# Fitting a helical minibinder to the loops of a Pseudomonas lipoprotein

A binding site made mostly of loops poses a mixed chemical problem: nonpolar side chains must be covered while the polar groups between them still find hydrogen-bond partners. The site on this Pseudomonas lipoprotein was of that kind, and the binder was a three-helix protein of 87 residues. All structures and binding effects described here came from computation, not experiment.

Target sequence: MLKAIGAAWLIATAVAVSGCAGDINKAPVTKQMRVSGDLEDVYYKLTAGAPSDSDCIKWIVRSAIYPKKGEFKIEYGPQSLSGPQIFSSIVGSRNGESVDLTMRDSTWIKNSPYIKAVSNYLESGVCR

Starting binder: SKEEYQEQVNAILIRIFSGEQELIDMDDIEKFSFAKKAVDKGIKEVKDIAAKDTDDAEFYEAVISKLEDEADFLEKLLKELKAASGQ

Here is the predicted structure of the unmutated complex.
Amino acid sequence: MLKAIGAAWLIATAVAVSGCAGDINKAPVTKQMRVSGDLEDVYYKLTAGAPSDSDCIKWIVRSAIYPKKGEFKIEYGPQSLSGPQIFSSIVGSRNGESVDLTMRDSTWIKNSPYIKAVSNYLESGVCR
Amino acid sequence: SKEEYQEQVNAILIRIFSGEQELIDMDDIEKFSFAKKAVDKGIKEVKDIAAKDTDDAEFYEAVISKLEDEADFLEKLLKELKAASGQ
Repeated sequence: MLKAIGAAWLIATAVAVSGCAGDINKAPVTKQMRVSGDLEDVYYKLTAGAPSDSDCIKWIVRSAIYPKKGEFKIEYGPQSLSGPQIFSSIVGSRNGESVDLTMRDSTWIKNSPYIKAVSNYLESGVCR
Repeated sequence: SKEEYQEQVNAILIRIFSGEQELIDMDDIEKFSFAKKAVDKGIKEVKDIAAKDTDDAEFYEAVISKLEDEADFLEKLLKELKAASGQ
């Protein structure tokens, strides 16, 4: 079905568009937070441990954890017909018994609803 | 207020780039044509907001540039789909 209709078009086109997603790594830092806990526990809290139908997890496009580097990365955005769009990111870095979170928004987003929802979740337990 | 304008722009972008589509019974050309029209409408909407909030021109230019890139992508995709289908 998807393969027959335009898998070659969408895959080739989506790959080209997704190849431009690297700009989130160069985007301005819009918020920094420190969260108690080890790297893996904080990563779990922000991903699989987050409320399942909430703004904290619904918009995750990609996430990965790198225990040897003491780091994780979570990227947020909508899934469009032209492929996933990366509006915001959170990078977690181990710092002793805490994790330092660096949050970035693309230059064409202000007051990202994704970063807002996750920040509220970490601060008050409410995903919105 | 400026926060309200930013929220309007965010909503426009999420609407345009959302994977949520009411495209029942549309083929690919129809889907991408609808998406292209939505992007073009969004460009107009952001330009209208930018005219009201002249102090944040760089932000609005960045939004419009993102939307114009999407419109260009959709136009190229539609051209390829129409050529492949004989339209």

In the starting model, binder helix 1 lay against the target's Pro78, Ser80, Gln85, Phe87, Lys110 and Asn111. Helix 2 touched the target's Leu81, and helix 3 ran from its Trp108–Lys110 segment to its Ser82. Each candidate carried several swaps, all in the binder, and was compared with the parent, the best design up to that point.

## Helix 3 and the target's Phe87 patch

The first candidate, Val63→Asp + Phe73→Thr, was predicted to be deleterious. On helix 3, Val63 had rested against the target's Trp108 and Phe73 against its Ser82. The candidate had no reliable bound model. A carboxylate beside an indole ring and a small side chain replacing a broad one could each have weakened the packing.

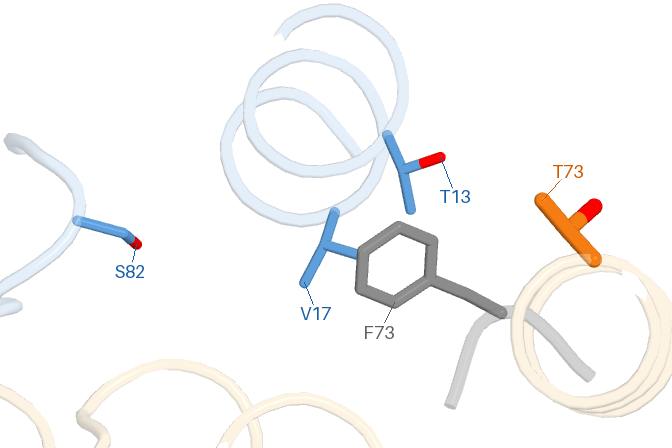
Phe73→Thr near the target's Thr13, Val17 and Ser82, with the old side chain gray, the new one orange and target residues blue. These views use one predicted model apiece and draw its polar contacts as dashes; the description keeps to bonds found in a majority of the models.

Gln6→Glu + Leu13→Val + Gln21→Glu, all on helix 1, was predicted to be strongly deleterious, and its placement was uncertain. Gln6 had touched the target's Lys110 and hydrogen-bonded to its Asn111, while Gln21 had no steady partner. Leu13 had met the target's Phe87, which the shorter valine may have failed to reach.

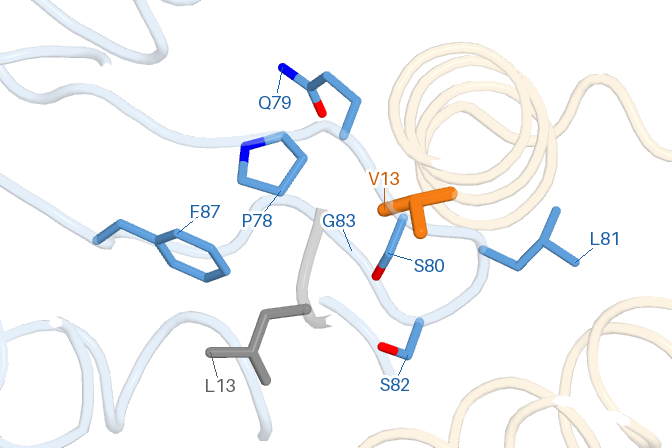
Leu13→Val overlaid on the parent's pose, with the target's Pro78–Gly83 and Phe87.

A strongly deleterious effect was also predicted for Phe17→Leu + Leu81→Gly. Phe17, on helix 1, had fitted among the target's Pro78, Ser80, Gln85 and Phe87, with a backbone hydrogen bond to Ser80. The binder's own Leu81 made no lasting target contact, but glycine there could have destabilized helix 3. With no dependable pose, loss of the ring and damage to the fold both remained possible causes.

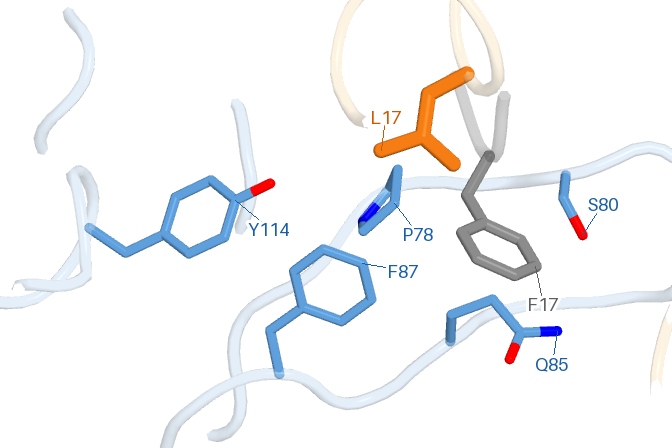
Phe17→Leu overlaid on the parent's pose, among the target's Pro78, Ser80, Gln85, Phe87 and Tyr114.

Gln21→Glu + Ile24→Arg + Phe59→Tyr was predicted to be deleterious and could not be placed with confidence. Of the original residues, only Phe59 on helix 3 had engaged the target, covering Trp108, Ile109 and Lys110. Tyrosine's hydroxyl might have lacked room or a partner there, although the new charges could also have contributed.

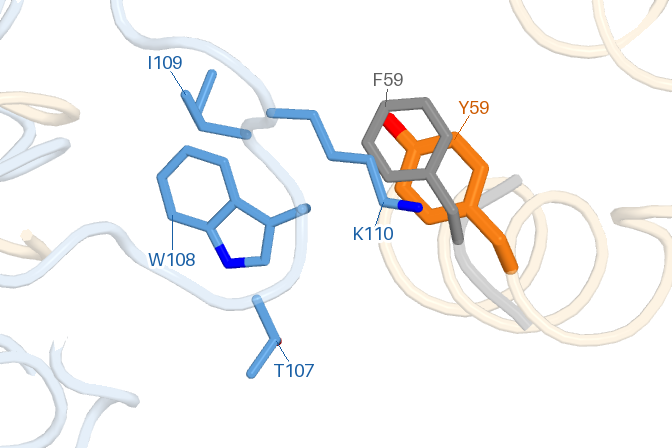
Phe59→Tyr overlaid on the parent's pose, beside the target's Thr107–Lys110.

## Around the target's Leu81

For Gln21→Glu + Phe32→Tyr, the prediction was strongly beneficial. Glu21 stayed clear of the target, and Tyr32 on helix 2 lay against the target's Leu81 as phenylalanine had. Elsewhere, the binder's Lys31 joined that packing and its Glu7 formed a salt bridge with the target's Lys116, while its Ala62 left Trp108. A small shift in the binder's seating may have mattered, but neither swap could be credited alone. This candidate became the parent.

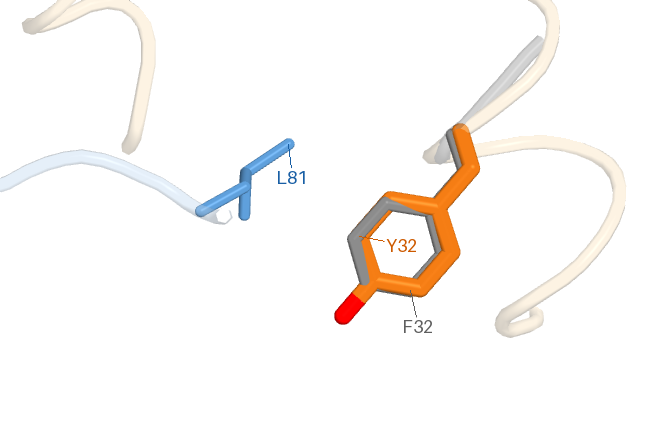
Phe32→Tyr beside the target's Leu81, with the old binder overlaid on the new pose.

Ile24→Phe + Glu80→Lys was predicted to be neutral. Neither binder position, on helices 1 and 3 respectively, held a target contact before or after, so the added ring and reversed charge apparently had little to act on. The parent was kept.

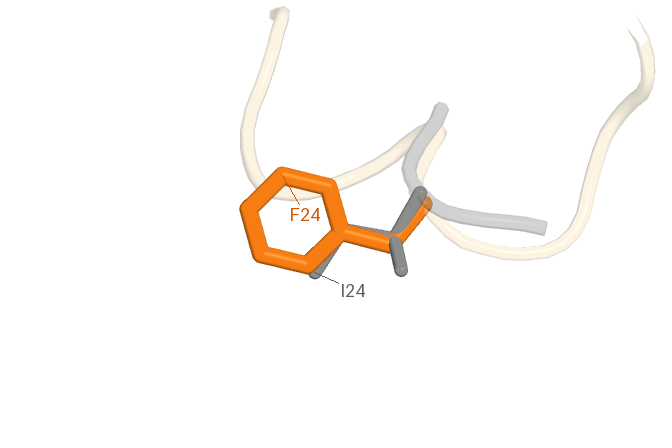
Ile24→Phe, with no target residue near enough to be drawn.

## Along the target's Trp108–Asn111 loop

Gln6→Glu + Lys31→Leu + Phe59→Tyr was predicted to be strongly deleterious, with no trustworthy pose. In the parent, Gln6 touched the target's Lys110, Lys31 its Leu81, and Phe59 its Trp108–Lys110 segment. Tyr59 had now appeared in two unfavorable candidates, which cast suspicion on the hydroxyl without isolating it.

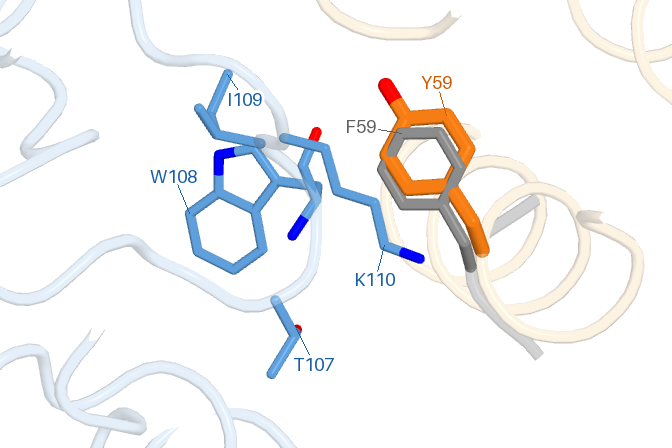
Phe59→Tyr overlaid on the parent's pose, facing the target's Thr107, Trp108, Ile109 and Lys110.

The pair Asn10→Gln + Phe59→Glu was likewise predicted to be strongly deleterious, leaving the binding mode unresolved. Asn10, on helix 1, had hydrogen-bonded to the target backbone at Lys110 and Asn111. Such bonds depend on distance and angle, so glutamine's extra methylene may have misplaced the amide. Glutamate, despite the nearby Lys110, offered no replacement for the nonpolar face of Phe59.

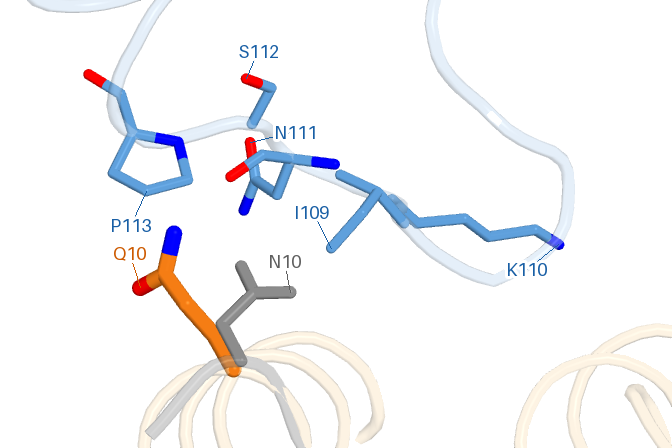
Asn10→Gln overlaid on the parent's pose, next to the target's Ile109–Pro113.

With Glu7→His + Phe59→Met, the predicted effect was again strongly deleterious and no firm pose emerged. The first swap removed the acid that had paired with the target's Lys116. The second kept position 59 hydrophobic but exchanged a flat, rigid ring for a flexible chain, which may have covered the target's Trp108–Lys110 less well.

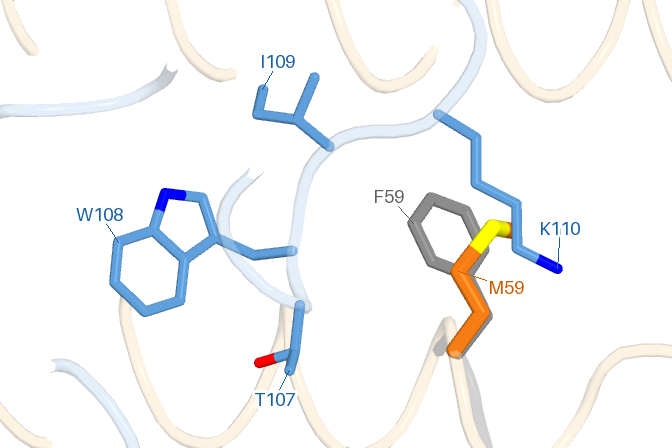
Phe59→Met overlaid on the parent's pose, alongside the target's Thr107–Lys110.

## The target's Gln79–Gln85 loop

Val9→Ala + Ile24→Phe + Phe34→Ile was predicted to be beneficial. Binder positions 9 and 34 remained off the interface, but this time Phe24 settled onto the target's Gln79, Ser80 and Leu81. The binder's Ile14 reached Phe87, and its Asn10 touched Ile109 and traded the backbone of Asn111 for that of Trp108. The salt bridges from binder Glu7 and Asp56 to target Lys116 and Lys110 disappeared.

Because Phe24 had made no contact in the earlier neutral candidate, its role seemed to depend on context. Perhaps the smaller residues at 9 and 34 let the helices settle differently. All three swaps passed into the new parent.

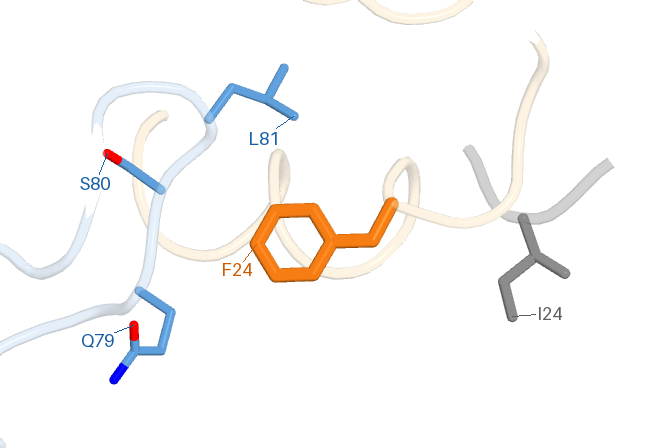
Ile24→Phe at the target's Gln79, Ser80 and Leu81, with the old binder overlaid on the new pose.

Ala9→Ile + Phe24→Arg + Glu45→Leu was predicted to be deleterious. Arg24 gave up the ring's contacts with the target's Gln79–Leu81, Ile9 only grazed its Trp108, and Leu45 on helix 2 remained uninvolved. Hydrogen bonds rearranged along helix 1, and the binder's Ile14 lost the target's Phe87. The reduced packing was a plausible cause.

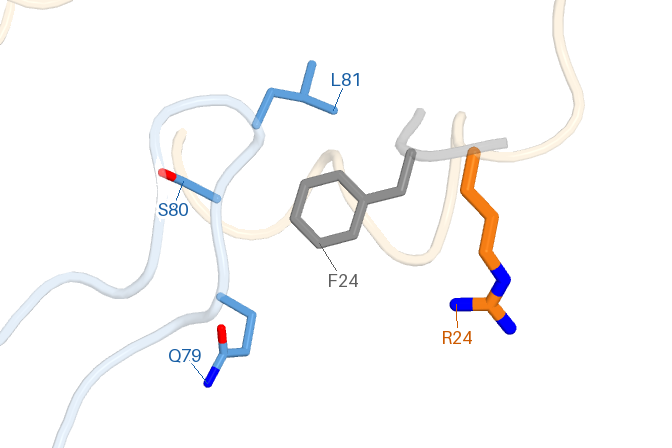
Phe24→Arg near the target's Gln79, Ser80 and Leu81.

The prediction for Lys31→Ala + Tyr32→Val + Lys66→Arg was deleterious too. Arg66, on helix 3, preserved lysine's hydrogen bond to the target's Gln85 and its packing against Trp108. The shortened helix 2 side chains, however, scarcely reached the target's Leu81. Uncovering that leucine probably cost more than a new contact between binder Glu21 and target Gln79 returned.

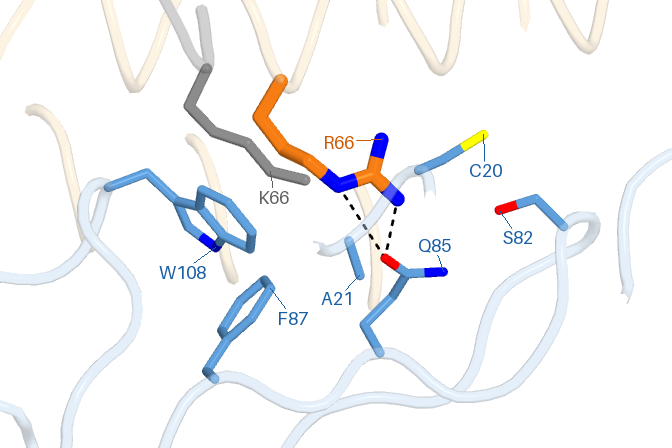
Lys66→Arg with the target's Ser82, Gln85, Phe87 and Trp108, as well as Cys20 and Ala21.

## Polar contacts and the interface rim

Asn10→Phe + Lys66→Glu was predicted to be strongly deleterious, and no convincing complex was obtained. Phenylalanine could not reproduce Asn10's hydrogen bonds to the target backbone at Trp108 and Lys110. Glutamate replaced the long, positive side chain that had spanned the target's Trp108 and Gln85 with a shorter, negative one. Either change could have disrupted the fit.

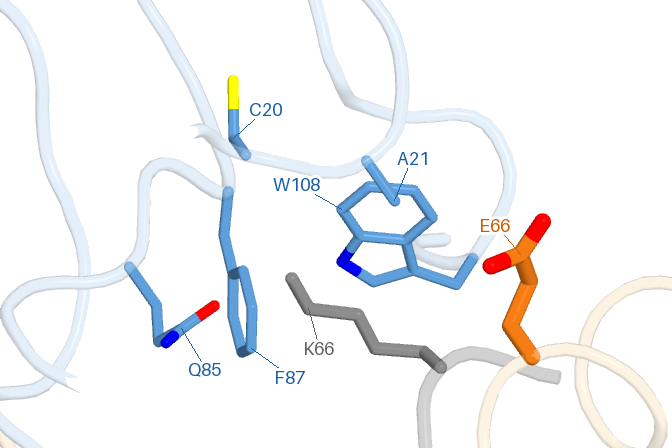
Lys66→Glu overlaid on the parent's pose, near the target's Cys20, Ala21, Gln85, Phe87 and Trp108.

A beneficial effect was predicted for Asp28→Pro + Asp53→Asn + Leu77→Lys. None of these positions held a steady target contact before or after, and the binder's Glu7 lost a hydrogen bond to the target's Asn111, so the contacts did not explain the gain. Proline near the start of helix 2 may have steadied the fold, or the less negative surface may have helped. This candidate was carried forward as the parent.

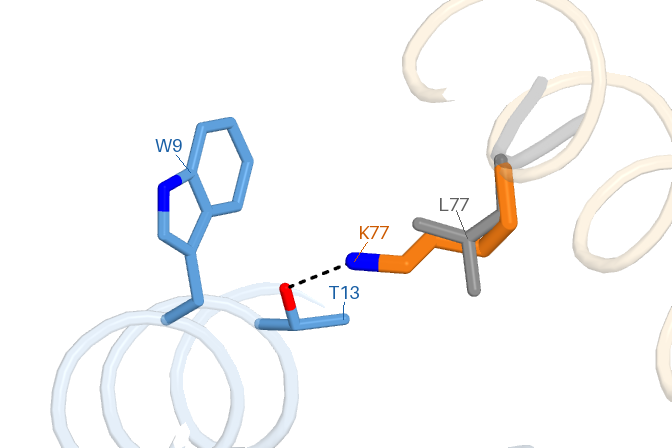
Leu77→Lys near the target's Trp9 and Thr13, with the old binder overlaid on the new pose.

Gln6→Glu + Lys31→Ala was predicted to be neutral and was not retained. Glu6 still lay against the target's Lys110, whereas Ala31 hardly met its Leu81. The binder regained the bond from Asn10 to the Asn111 backbone and the salt bridge from Asp56 to Lys110. In hindsight, this suggested that Glu6 and Ala31 had not been the main liabilities in earlier candidates.

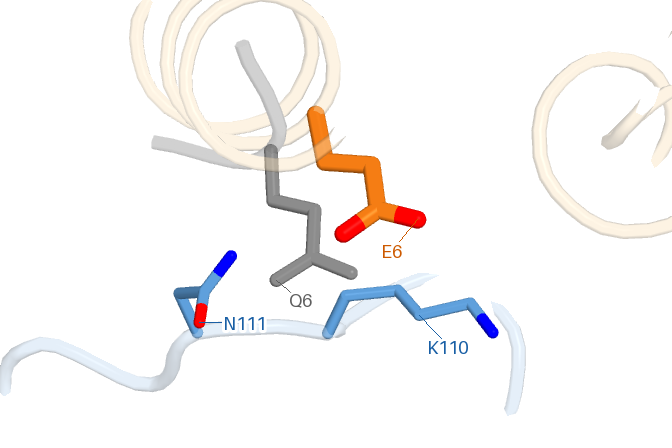
Gln6→Glu beside the target's Lys110 and Asn111.

Phe24→Tyr + Lys66→Leu was predicted to be deleterious. Tyr24 lost the target's Gln79 and Ser80 and only brushed its Leu81. Leu66 packed against the target's Phe87 and Trp108 but could not hydrogen-bond to Gln85. The extra hydrophobic contact apparently did not make up for these losses.

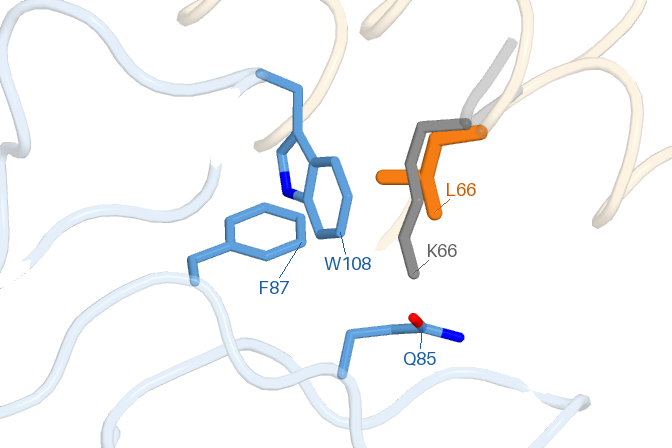
Lys66→Leu among the target's Gln85, Phe87 and Trp108.

For Asn10→His + Val63→Ile + Leu74→Tyr, the predicted effect was strongly deleterious. His10 kept the bond to the target's Lys110 backbone but lost that to Trp108. On helix 3, Ile63 and Tyr74 still met the target's Trp108 and Leu81, respectively, and Glu70 gained a hydrogen bond to its Ser80. Yet the binder's Ile14 left Pro113, and its Glu20 lost Ser80 and the Leu81 backbone. The three bulkier side chains may together have pushed helix 1 out of position.

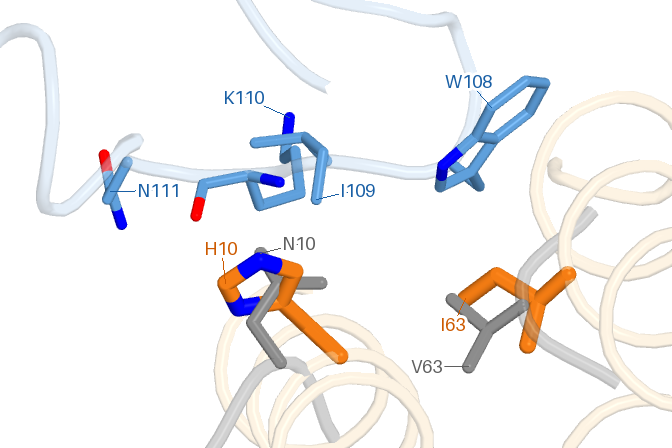
Asn10→His and Val63→Ile along the target's Trp108–Asn111.

## What the site asks of a binder

The best design was the candidate that introduced Asp28→Pro + Asp53→Asn + Leu77→Lys, having inherited Gln21→Glu + Phe32→Tyr and Val9→Ala + Ile24→Phe + Phe34→Ile. It was predicted to be a large improvement on the start, with a confidently modelled interface.

Final binder: SKEEYQEQANAILIRIFSGEEELFDMDPIEKYSIAKKAVDKGIKEVKDIAAKNTDDAEFYEAVISKLEDEADFLEKKLKELKAASGQ

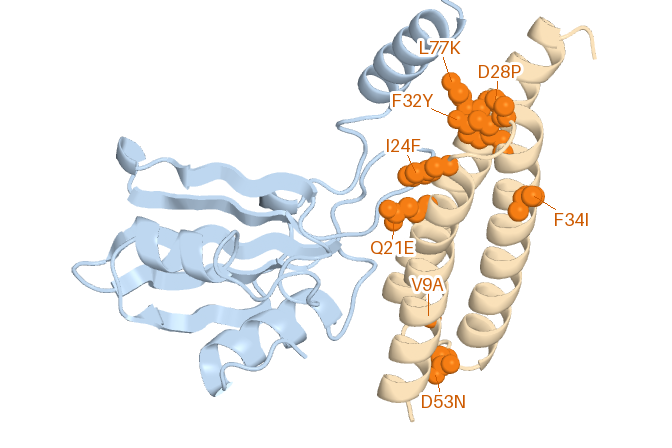
The final complex, with the target pale blue, the binder pale orange and side chains that differ from the start as orange spheres.

The predictions favored nonpolar cover over three target regions, although grouped swaps left individual contributions uncertain. The target's Phe87 was met by the binder's Leu13, Ile14 and Phe17. Its Trp108–Lys110 segment took Phe59, with the compact Ala62 and Val63 also against Trp108. Its Leu81 was surrounded by Phe24, Tyr32, Phe73 and Leu74, with Lys31 appearing more dispensable.

The favored polar groups were those with suitable reach: the short amide of binder Asn10 for the target backbone at Trp108 and Lys110, and the long chain of Lys66 for Trp108 and Gln85. The binder's Glu20 and Glu70 added hydrogen bonds to the Leu81 backbone and to Ser82. Particular salt bridges seemed less important, since an improved candidate had shed them.

The predictions argued against enlarging Asn10, replacing Phe24 or Phe59 even with tyrosine, shrinking residues 13, 17, 32 or 73, and putting acids at 59, 63 or 66. They favored keeping well-fitted rings and backbone hydrogen bonds in place while exploring changes in the scaffold behind them.